# Substitutions in a minibinder against Hymenobacter lapidarius calpastatin

The binder covers a mostly helical surface of calpastatin from Hymenobacter lapidarius, where a nonpolar patch of leucines, valines and an alanine is bordered by arginines, a proline-containing loop and the end of the chain. Every structure and binding outcome described here is computed, and none is measured.

Target sequence, which may be a single domain of the protein: MGTTNNMQRFVDAQASSYQTALSEIKNGKKRSHWMWYIFPQIQGLGLSETARFYALADVREAAAYLAHPVLGSRLLEISRALLRLESADARHILGSPDDLKLKSSMTLFALVGTDPVFQQVLNKFYQGSPDDKTLRIVAAQ

Starting minibinder of 63 residues: MARKPTPEERRELNAAERAVRPEVMAEGKALGVDPKVYAKAKFKARRVALGYTPDDYDDDYDD

Folding the sequences together gives this model.
């Protein structure tokens, strides 16, 4: 198991929703609400209570998420599912503002991980461009 | 558990980062972001991946 209490909120949220999220991505259209805990973001981007609850506090927590045997594997799997879509239109697949959440999440995990999939998602959907706000938050830590 | 690098480990990390910094900054520039911010973010994330706490000393590279 990965980090105990911090990671449990993601494990709990995903227990009933991960397969739905994966299926929707494979079918090319997000149709239900799961973005915050399937594609986590660094703290400081969202202001809502939900955004803060699922935000990763820092790069250490992001690295722990990715090292978690369940959560890390799922993130790789669903990110690879995005790459397999013919569409490169994140706004069509995810809607607004979830398309921006994907960019920020992939930027964060491209920094902390070694798997090329995260940068490949940025290349496919965002012309390789990382999320500037995410970079600035991490750099300031 | 993350830990602080020893002085020797810190010197080795600094040397390794300095060796690749021009390439990392060029990468940031090609991606359309501030190359100093990009490099600082990458190095902080890599130190954490190696098991270290974020290093307060990284800012000294950019005086």
């Amino acid at each position: 198991m990965g980090t105990t209490n911090n990671m449990q909120r993601f494990v709990d949220a995903q227990a009933s929703s991960y397969q739905t999220a994966l299926s929707e991505i494979k079918n090319g259209k997000k149709r239900s609400h799961w973005m915050w805990y399937i594609f986590p973001q660094i703290q400081g981007l969202g202001l809502s209570e939900t955004a803060r609850f699922y935000a990763l506090a820092d790069v250490r927590e992001a690295a722990a998420y990715l090292a978690h045997p369940v959560l890390g594997s799922r993130l790789l799997e669903i990110s690879r599912a995005l790459l397999r879509l013919e569409s490169a239109d994140a706004r069509h697949i995810l809607g607004s503002p979830d398309d921006l959440k994907l960019k920020s999440s992939m930027t964060l995990f491209a920094l902390v991980g070694t798997d090329p999939v995260f940068q490949q998602v940025l290349n496919k959907f965002y012309q390789g461009s990382p999320d500037d706000k995410t970079l600035r938050i991490v750099a300031a830590q | 558990m993350a830990r602080k690098p020893t002085p020797e480990e810190r010197r080795e990390l600094n040397a390794a980062e300095r060796a690749v910094r021009p390439e990392v900054m060029a990468e940031g520039k090609a991606l359309g972001v501030d190359p100093k911010v990009y490099a600082k973010a990458k190095f902080k994330a890599r130190r954490v991946a190696l098991g270290y706490t974020p290093d307060d000393y990284d800012d000294d590279y950019d005086d």

The binder's second helix supplies most of the starting interface. Its Ala41 and Ala45 face the patch around target Leu111, Val112 and Val138, while its Lys44 hydrogen-bonds to the backbone at the target's C-terminus. Binder Leu31, in the first helix, and Val33, in the following loop, lie against target Pro130.

## Round 1: L31V and A41V

Should L31V and A41V be adopted, the target is predicted to be held far more weakly. In the starting design, binder Leu31 rests on target Gly128 and Pro130, and binder Ala41 on target Leu111 and Val138. The variant cannot be placed with confidence. A branched valine may crowd position 41, although shortening residue 31 could also matter. The starting design is kept.

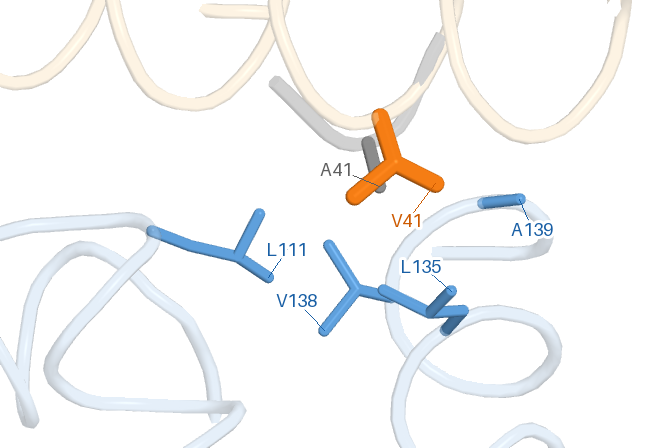
A41V beside target Leu111, Leu135, Val138 and Ala139, with the old side chain in gray, the new one in orange and target residues in blue. Only one of the repeated predictions is pictured each time, with dashes for its possible hydrogen bonds; some don't hold up in repeat predictions, and the text doesn't count them.

## Round 2: V37L and K40R

According to the prediction, the V37L and K40R variant binds the target worse than the best design so far. Both second-helix positions keep their partners, target Leu135 and Arg136 for residue 37 and target Ala139 for residue 40. The substitutions enlarge the side chains while preserving their chemistry, and the contacts do not explain the loss. Neither is retained.

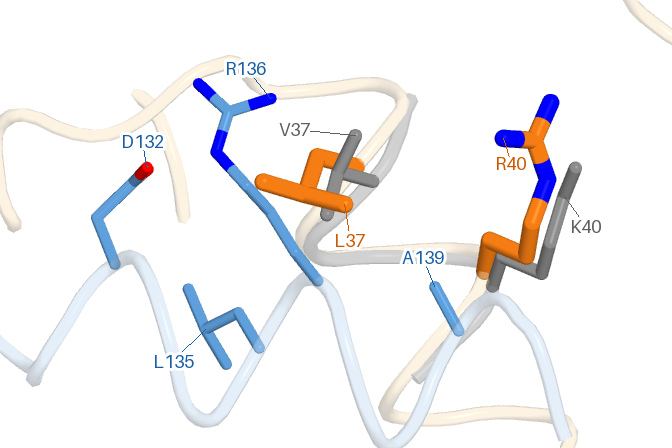
V37L and K40R near target Leu135, Arg136 and Ala139.

## Round 3: V33I and K44R

For the binder, V33I and K44R are computed to make it bind the target worse. Binder Ile33 adds target Asp132 to its contacts with Pro130 and Leu135. Binder Arg44 preserves the hydrogen bonds to the backbone of target Ala139 and Gln141 but no longer packs against Gln141. That loss, or a nonpolar group approaching a charged aspartate, may be the cost. Both are dropped.

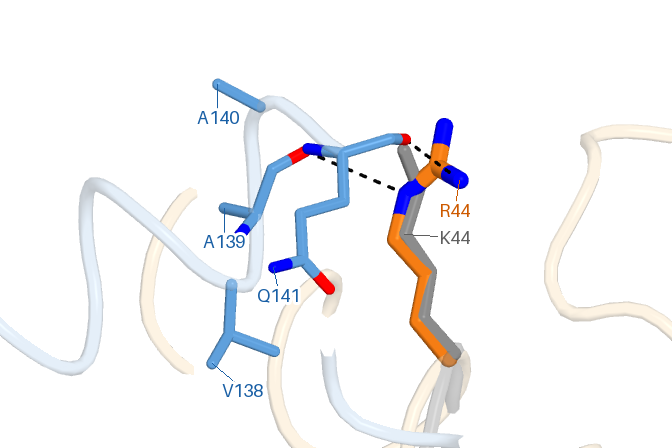
K44R beside target Val138, Ala139, Ala140 and Gln141.

## Round 4: V33I and V37A

Of the two, the best design so far and the V33I and V37A variant, the better predicted binder is the former, by a wide margin. Binder Val33 and Val37 both touch target Leu135, and no reliable pose emerges once they are replaced. V33I was compatible with a defined interface in round 3, so alanine may leave too little nonpolar surface at position 37, though its effect is not isolated. The valines stay.

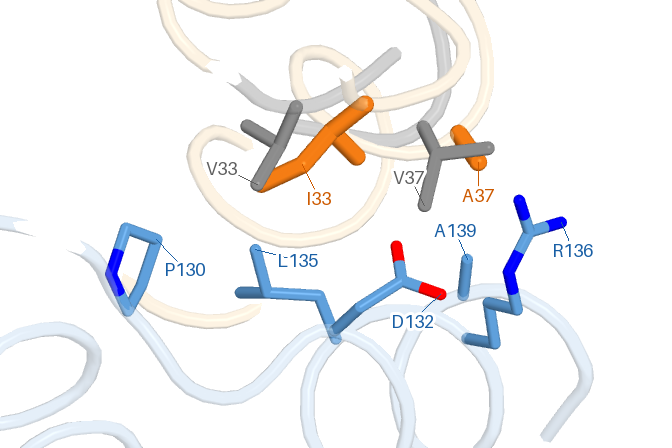
V33I and V37A with target Pro130, Asp132, Leu135 and Arg136.

## Round 5: D34K and Y38F

Should D34K and Y38F be adopted, the target is expected to be held more weakly. Binder loop residue 34 only grazes target Arg136 in either form, and binder Phe38 meets target Leu135 as the tyrosine does. With contacts unchanged, possible causes are a positive charge near the arginine or removal of the tyrosine hydroxyl. The pair is set aside.

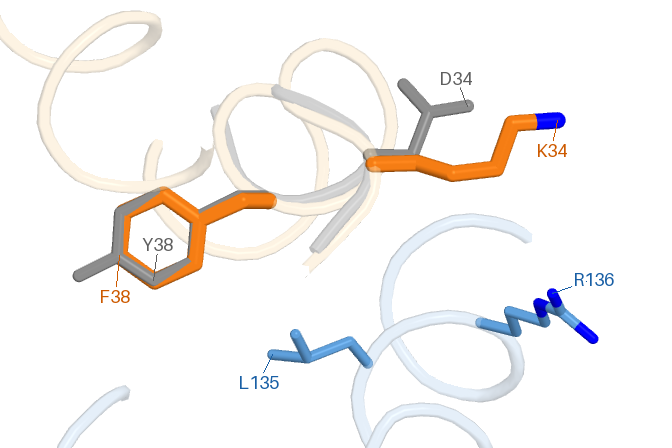
Y38F and D34K near target Leu135 and Arg136.

## Round 6: V37E and K44A

According to the prediction, the V37E and K44A variant binds worse than the best design so far. Binder Glu37 forms a salt bridge with target Arg136 but gives up Leu135. Binder Ala44 loses the hydrogen bonds to target Ala139 and Gln141 and makes only glancing contacts. The new ion pair apparently does not repay the lost packing and hydrogen bonding, and the starting design stands.

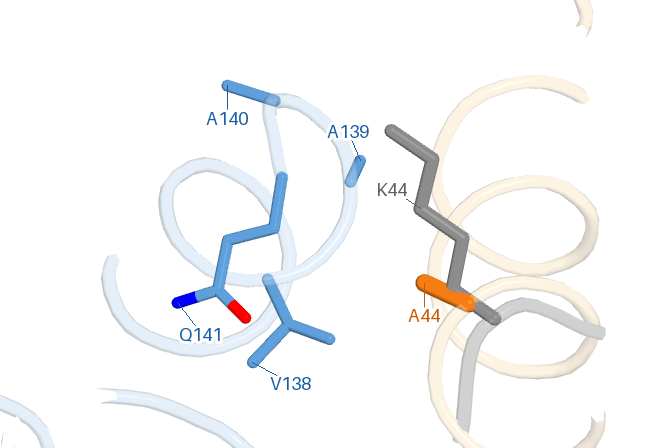
K44A facing target Val138, Ala139, Ala140 and Gln141.

## Round 7: L31S and A49L

For the binder, L31S and A49L are predicted to make it bind the target better. Binder Ser31 stays against target Pro130 and exchanges packing on Gly128 for a backbone hydrogen bond to Ser129. In the second helix, Leu49 settles against target Val112, which alanine scarcely reaches. Either the hydrogen bond or the added nonpolar contact may account for the gain, which comes even though binder Lys44 stops packing against target Gln141. Both substitutions are carried forward.

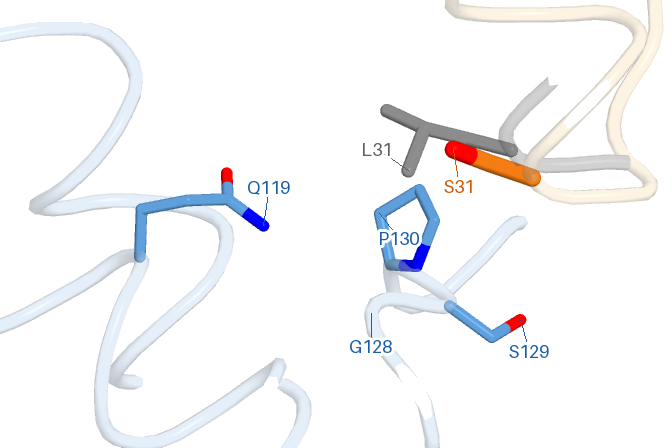
L31S beside target Gln119, Gly128, Ser129 and Pro130.

## Round 8: V33I and A45W

Between the best design so far and its V33I and A45W variant, the former is by far the better modelled binder. Binder Val33 lies on target Pro130 and Leu135, and binder Ala45 directly on target Leu111. The variant finds no dependable placement. Where a methyl group already reaches the target, an indole probably cannot fit, although Ile33 may contribute. Neither is kept.

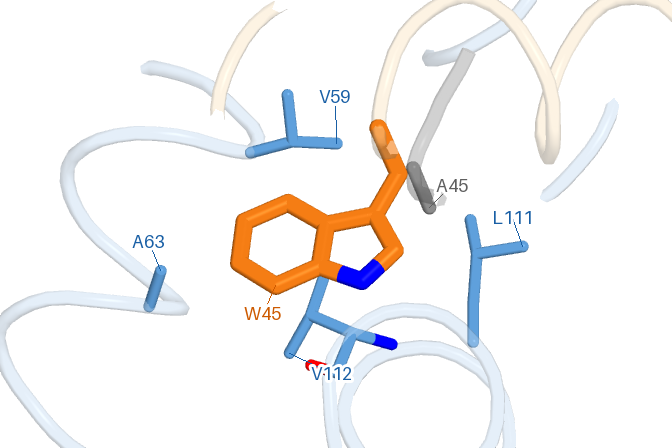
A45W among target Val59, Ala63, Leu111 and Val112.

## Round 9: P54I and D56R

Should P54I and D56R be adopted, the target is predicted to be held much more weakly. Both lie in the binder's tail, where Pro54 brushes target Arg60 and Asp56 has no lasting partner. These sparse contacts do not explain why the variant's pose becomes uncertain. Altered tail geometry or repulsion from the target arginine is possible. The pair is discarded.

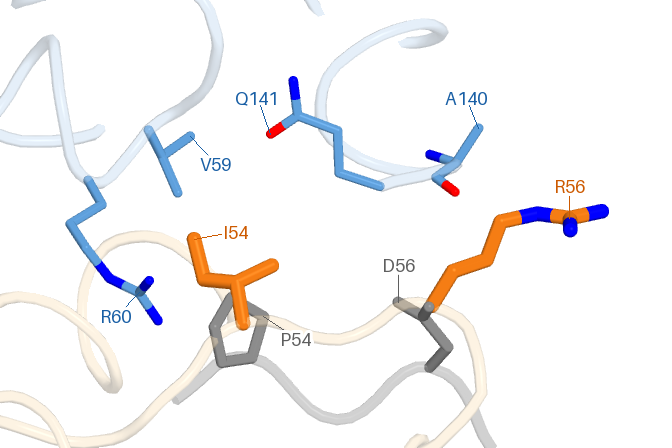
P54I and D56R, laid onto the earlier design's pose, near target Val59, Arg60 and Gln141.

## Round 10: D34N and A41L

According to the prediction, the D34N and A41L variant binds far worse than the best design so far. Binder Asp34 is peripheral, near target Arg136, whereas binder Ala41 is surrounded by target Leu111, Leu135 and Val138. The variant yields no convincing complex. Together with round 1, this suggests little room at position 41 even for nonpolar side chains, though neither round tests it alone. Both are dropped.

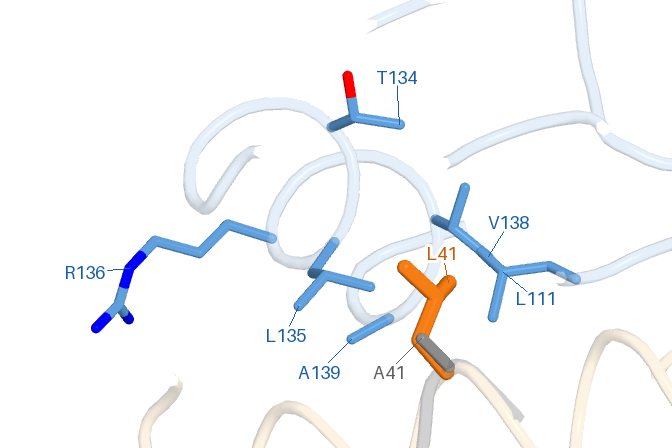
A41L, laid onto the earlier design's pose, among target Leu111, Leu135 and Val138.

## Round 11: K42D and A45Q

For the binder, K42D and A45Q are computed to make it bind far worse. Binder Lys42 and Ala45 both rest against target Leu111, and the variant has no well-defined position on the target. Aspartate lacks lysine's long hydrocarbon stem and glutamine brings a larger, polar group, so either could be a poor neighbour for leucine. Neither is adopted.

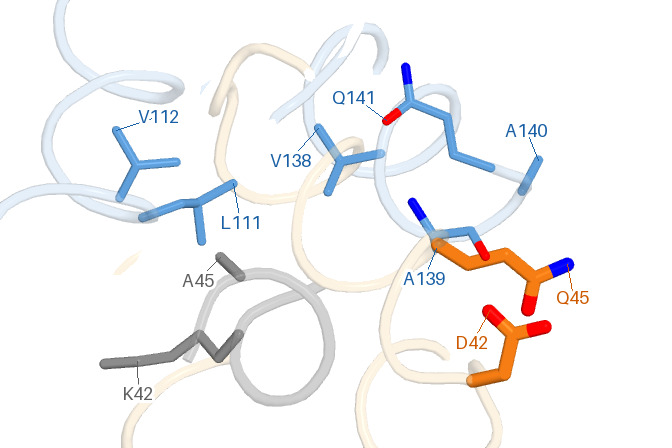
A45Q and K42D, laid onto the earlier design's pose, near target Leu111, Val112 and Val138.

## Round 12: K40P and K44L

Of the best design so far and the K40P and K44L variant, the former is much the better predicted binder. Both binder lysines touch target Ala139, and Lys44 hydrogen-bonds to the target backbone. The variant cannot be positioned reliably. Proline may distort the second helix, and a leucine side chain cannot donate hydrogen bonds. The lysines are retained.

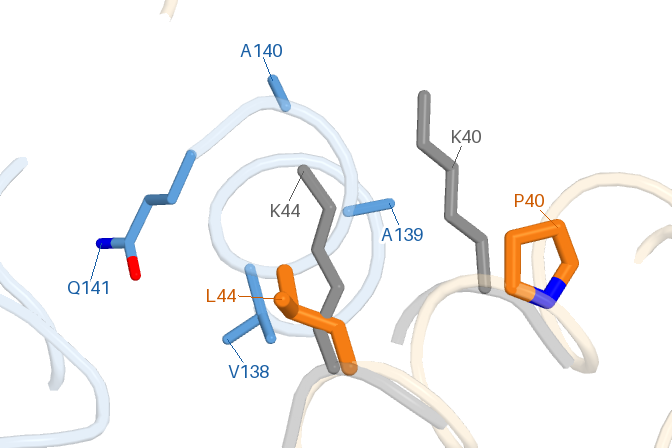
K44L and K40P, laid onto the earlier design's pose, beside target Ala139 and Gln141.

## Round 13: A2K and S31E

Should A2K and S31E be adopted, the target is expected to be held far more weakly. Binder Ala2 hardly reaches target Arg60, while binder Ser31 engages target Ser129 and Pro130. No trustworthy pose is found for the variant. A negative charge may suit this loop poorly, or Lys2 may be repelled by the target arginine. Neither is carried forward.

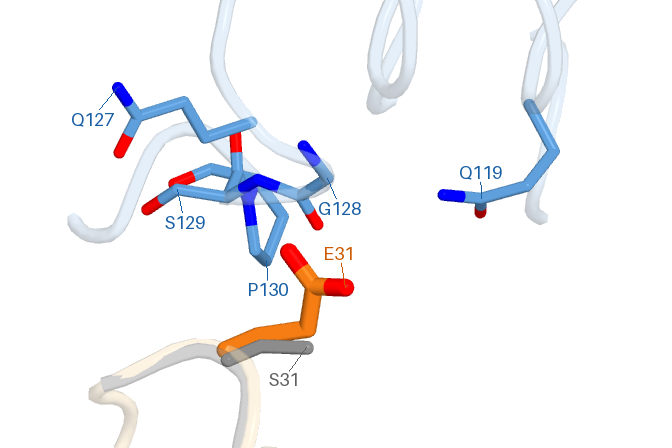
S31E, laid onto the earlier design's pose, beside target Gln119, Ser129 and Pro130.

## Round 14: V37W and Y38V

According to the prediction, the V37W and Y38V variant binds far worse than the best design so far. Binder Trp37 keeps target Leu135 and Arg136 and adds Ala139. However, binder Val38 only skims target Leu135, and binder Val33 loses that contact. Losing the aromatic ring at 38 or adding bulk at 37 may loosen the cluster around this leucine. The pair is rejected.

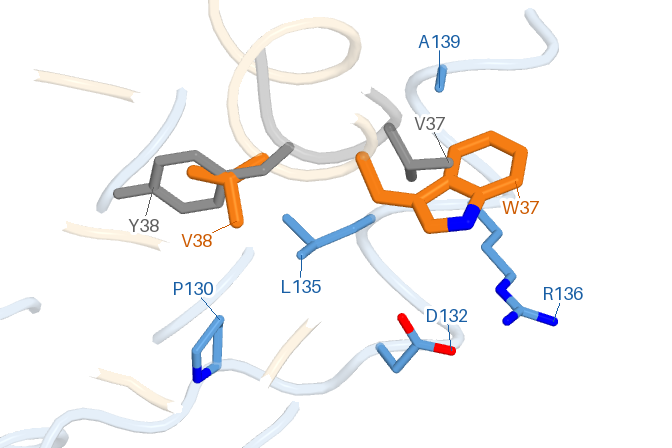
V37W and Y38V with target Pro130, Leu135, Arg136 and Ala139.

## Round 15: S31R and D56S

For the binder, S31R and D56S are predicted to make it bind the target better. Binder Arg31 keeps the backbone hydrogen bond to target Ser129 and the contact with Pro130, and its long side chain now lies against target Gln119 and hydrogen-bonds to it. Binder residue 56 has no persistent contact before or after. The Gln119 interaction is a plausible source of the gain, but removing a tail charge may also count. Both are carried forward.

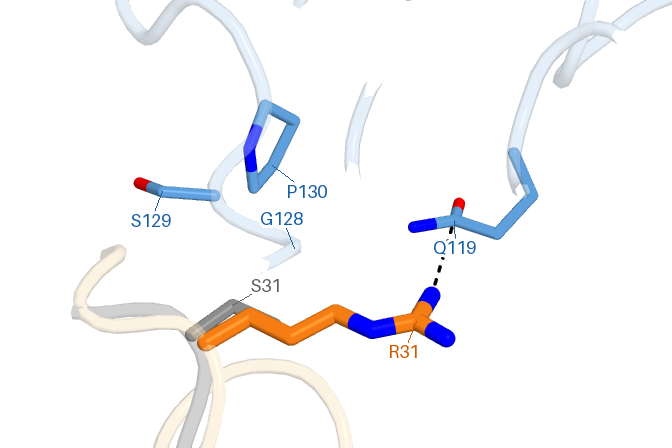
S31R beside target Gln119, Gly128, Ser129 and Pro130.

## Round 16: R31Y and Y38F

Between the best design so far and the R31Y and Y38F variant, the better computed binder is the former, by a large margin. The variant adopts a different pose. Binder residue 31 leaves target Gln119, Ser129 and Pro130 for faint contact with Arg60 and Gln141, and binder residue 38 moves from target Pro130 and Leu135 to Val59 and Gln141. A rigid ring at 31 may be unable to reproduce arginine's interactions, although Y38F could share responsibility. Neither is kept.

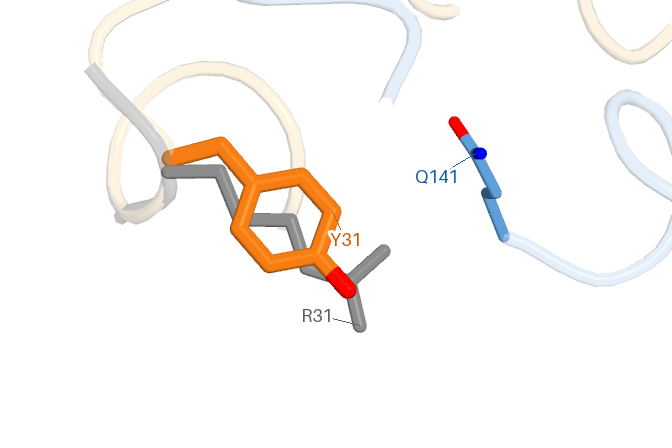
R31Y near target Gln141, with the old binder laid onto the new pose.

## The design with L31R, A49L and D56S

The best design overall comes from round 15: MARKPTPEERRELNAAERAVRPEVMAEGKARGVDPKVYAKAKFKARRVLLGYTPDSYDDDYDD

It is predicted to bind far better than the starting design, and its interface is modelled with confidence.

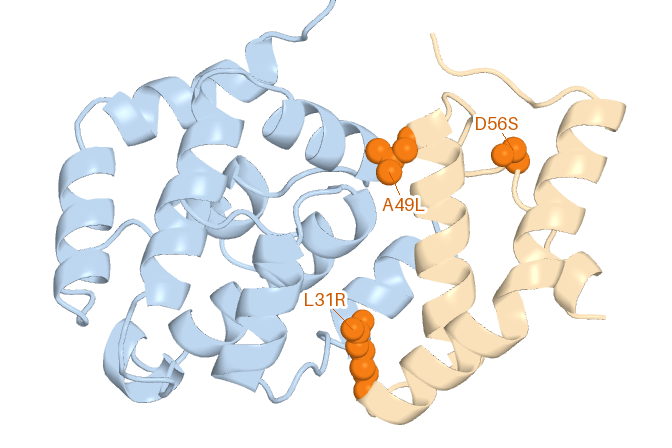
The whole final complex, with the target in pale blue, the binder in pale orange and the side chains of L31R, A49L and D56S as orange spheres.

## What this target wants from a binder

The predictions favor a helix lying close against the nonpolar patch, although every substitution is tested in a pair and preferences at single positions remain inferences. Binder positions 41 and 45 do best as alanine, with Lys42 alongside them on target Leu111. Binder Val33, Val37 and Tyr38 provide two compact nonpolar groups and an aromatic ring around target Leu135, and binder Lys44 supplies a long hydrogen-bond donor for the target's C-terminal backbone.

The predicted gains accompany new contacts at the edges of this core. They favor leucine at binder position 49, reaching target Val112, and arginine at 31, reaching target Gln119 while the backbone bond to Ser129 persists. The predictions argue against larger side chains at binder positions 41 and 45, proline within the second helix, acidic residues at 31 or 42, and any trade that gives up packing on target Leu135 or the hydrogen bonds of binder Lys44 for a new contact elsewhere.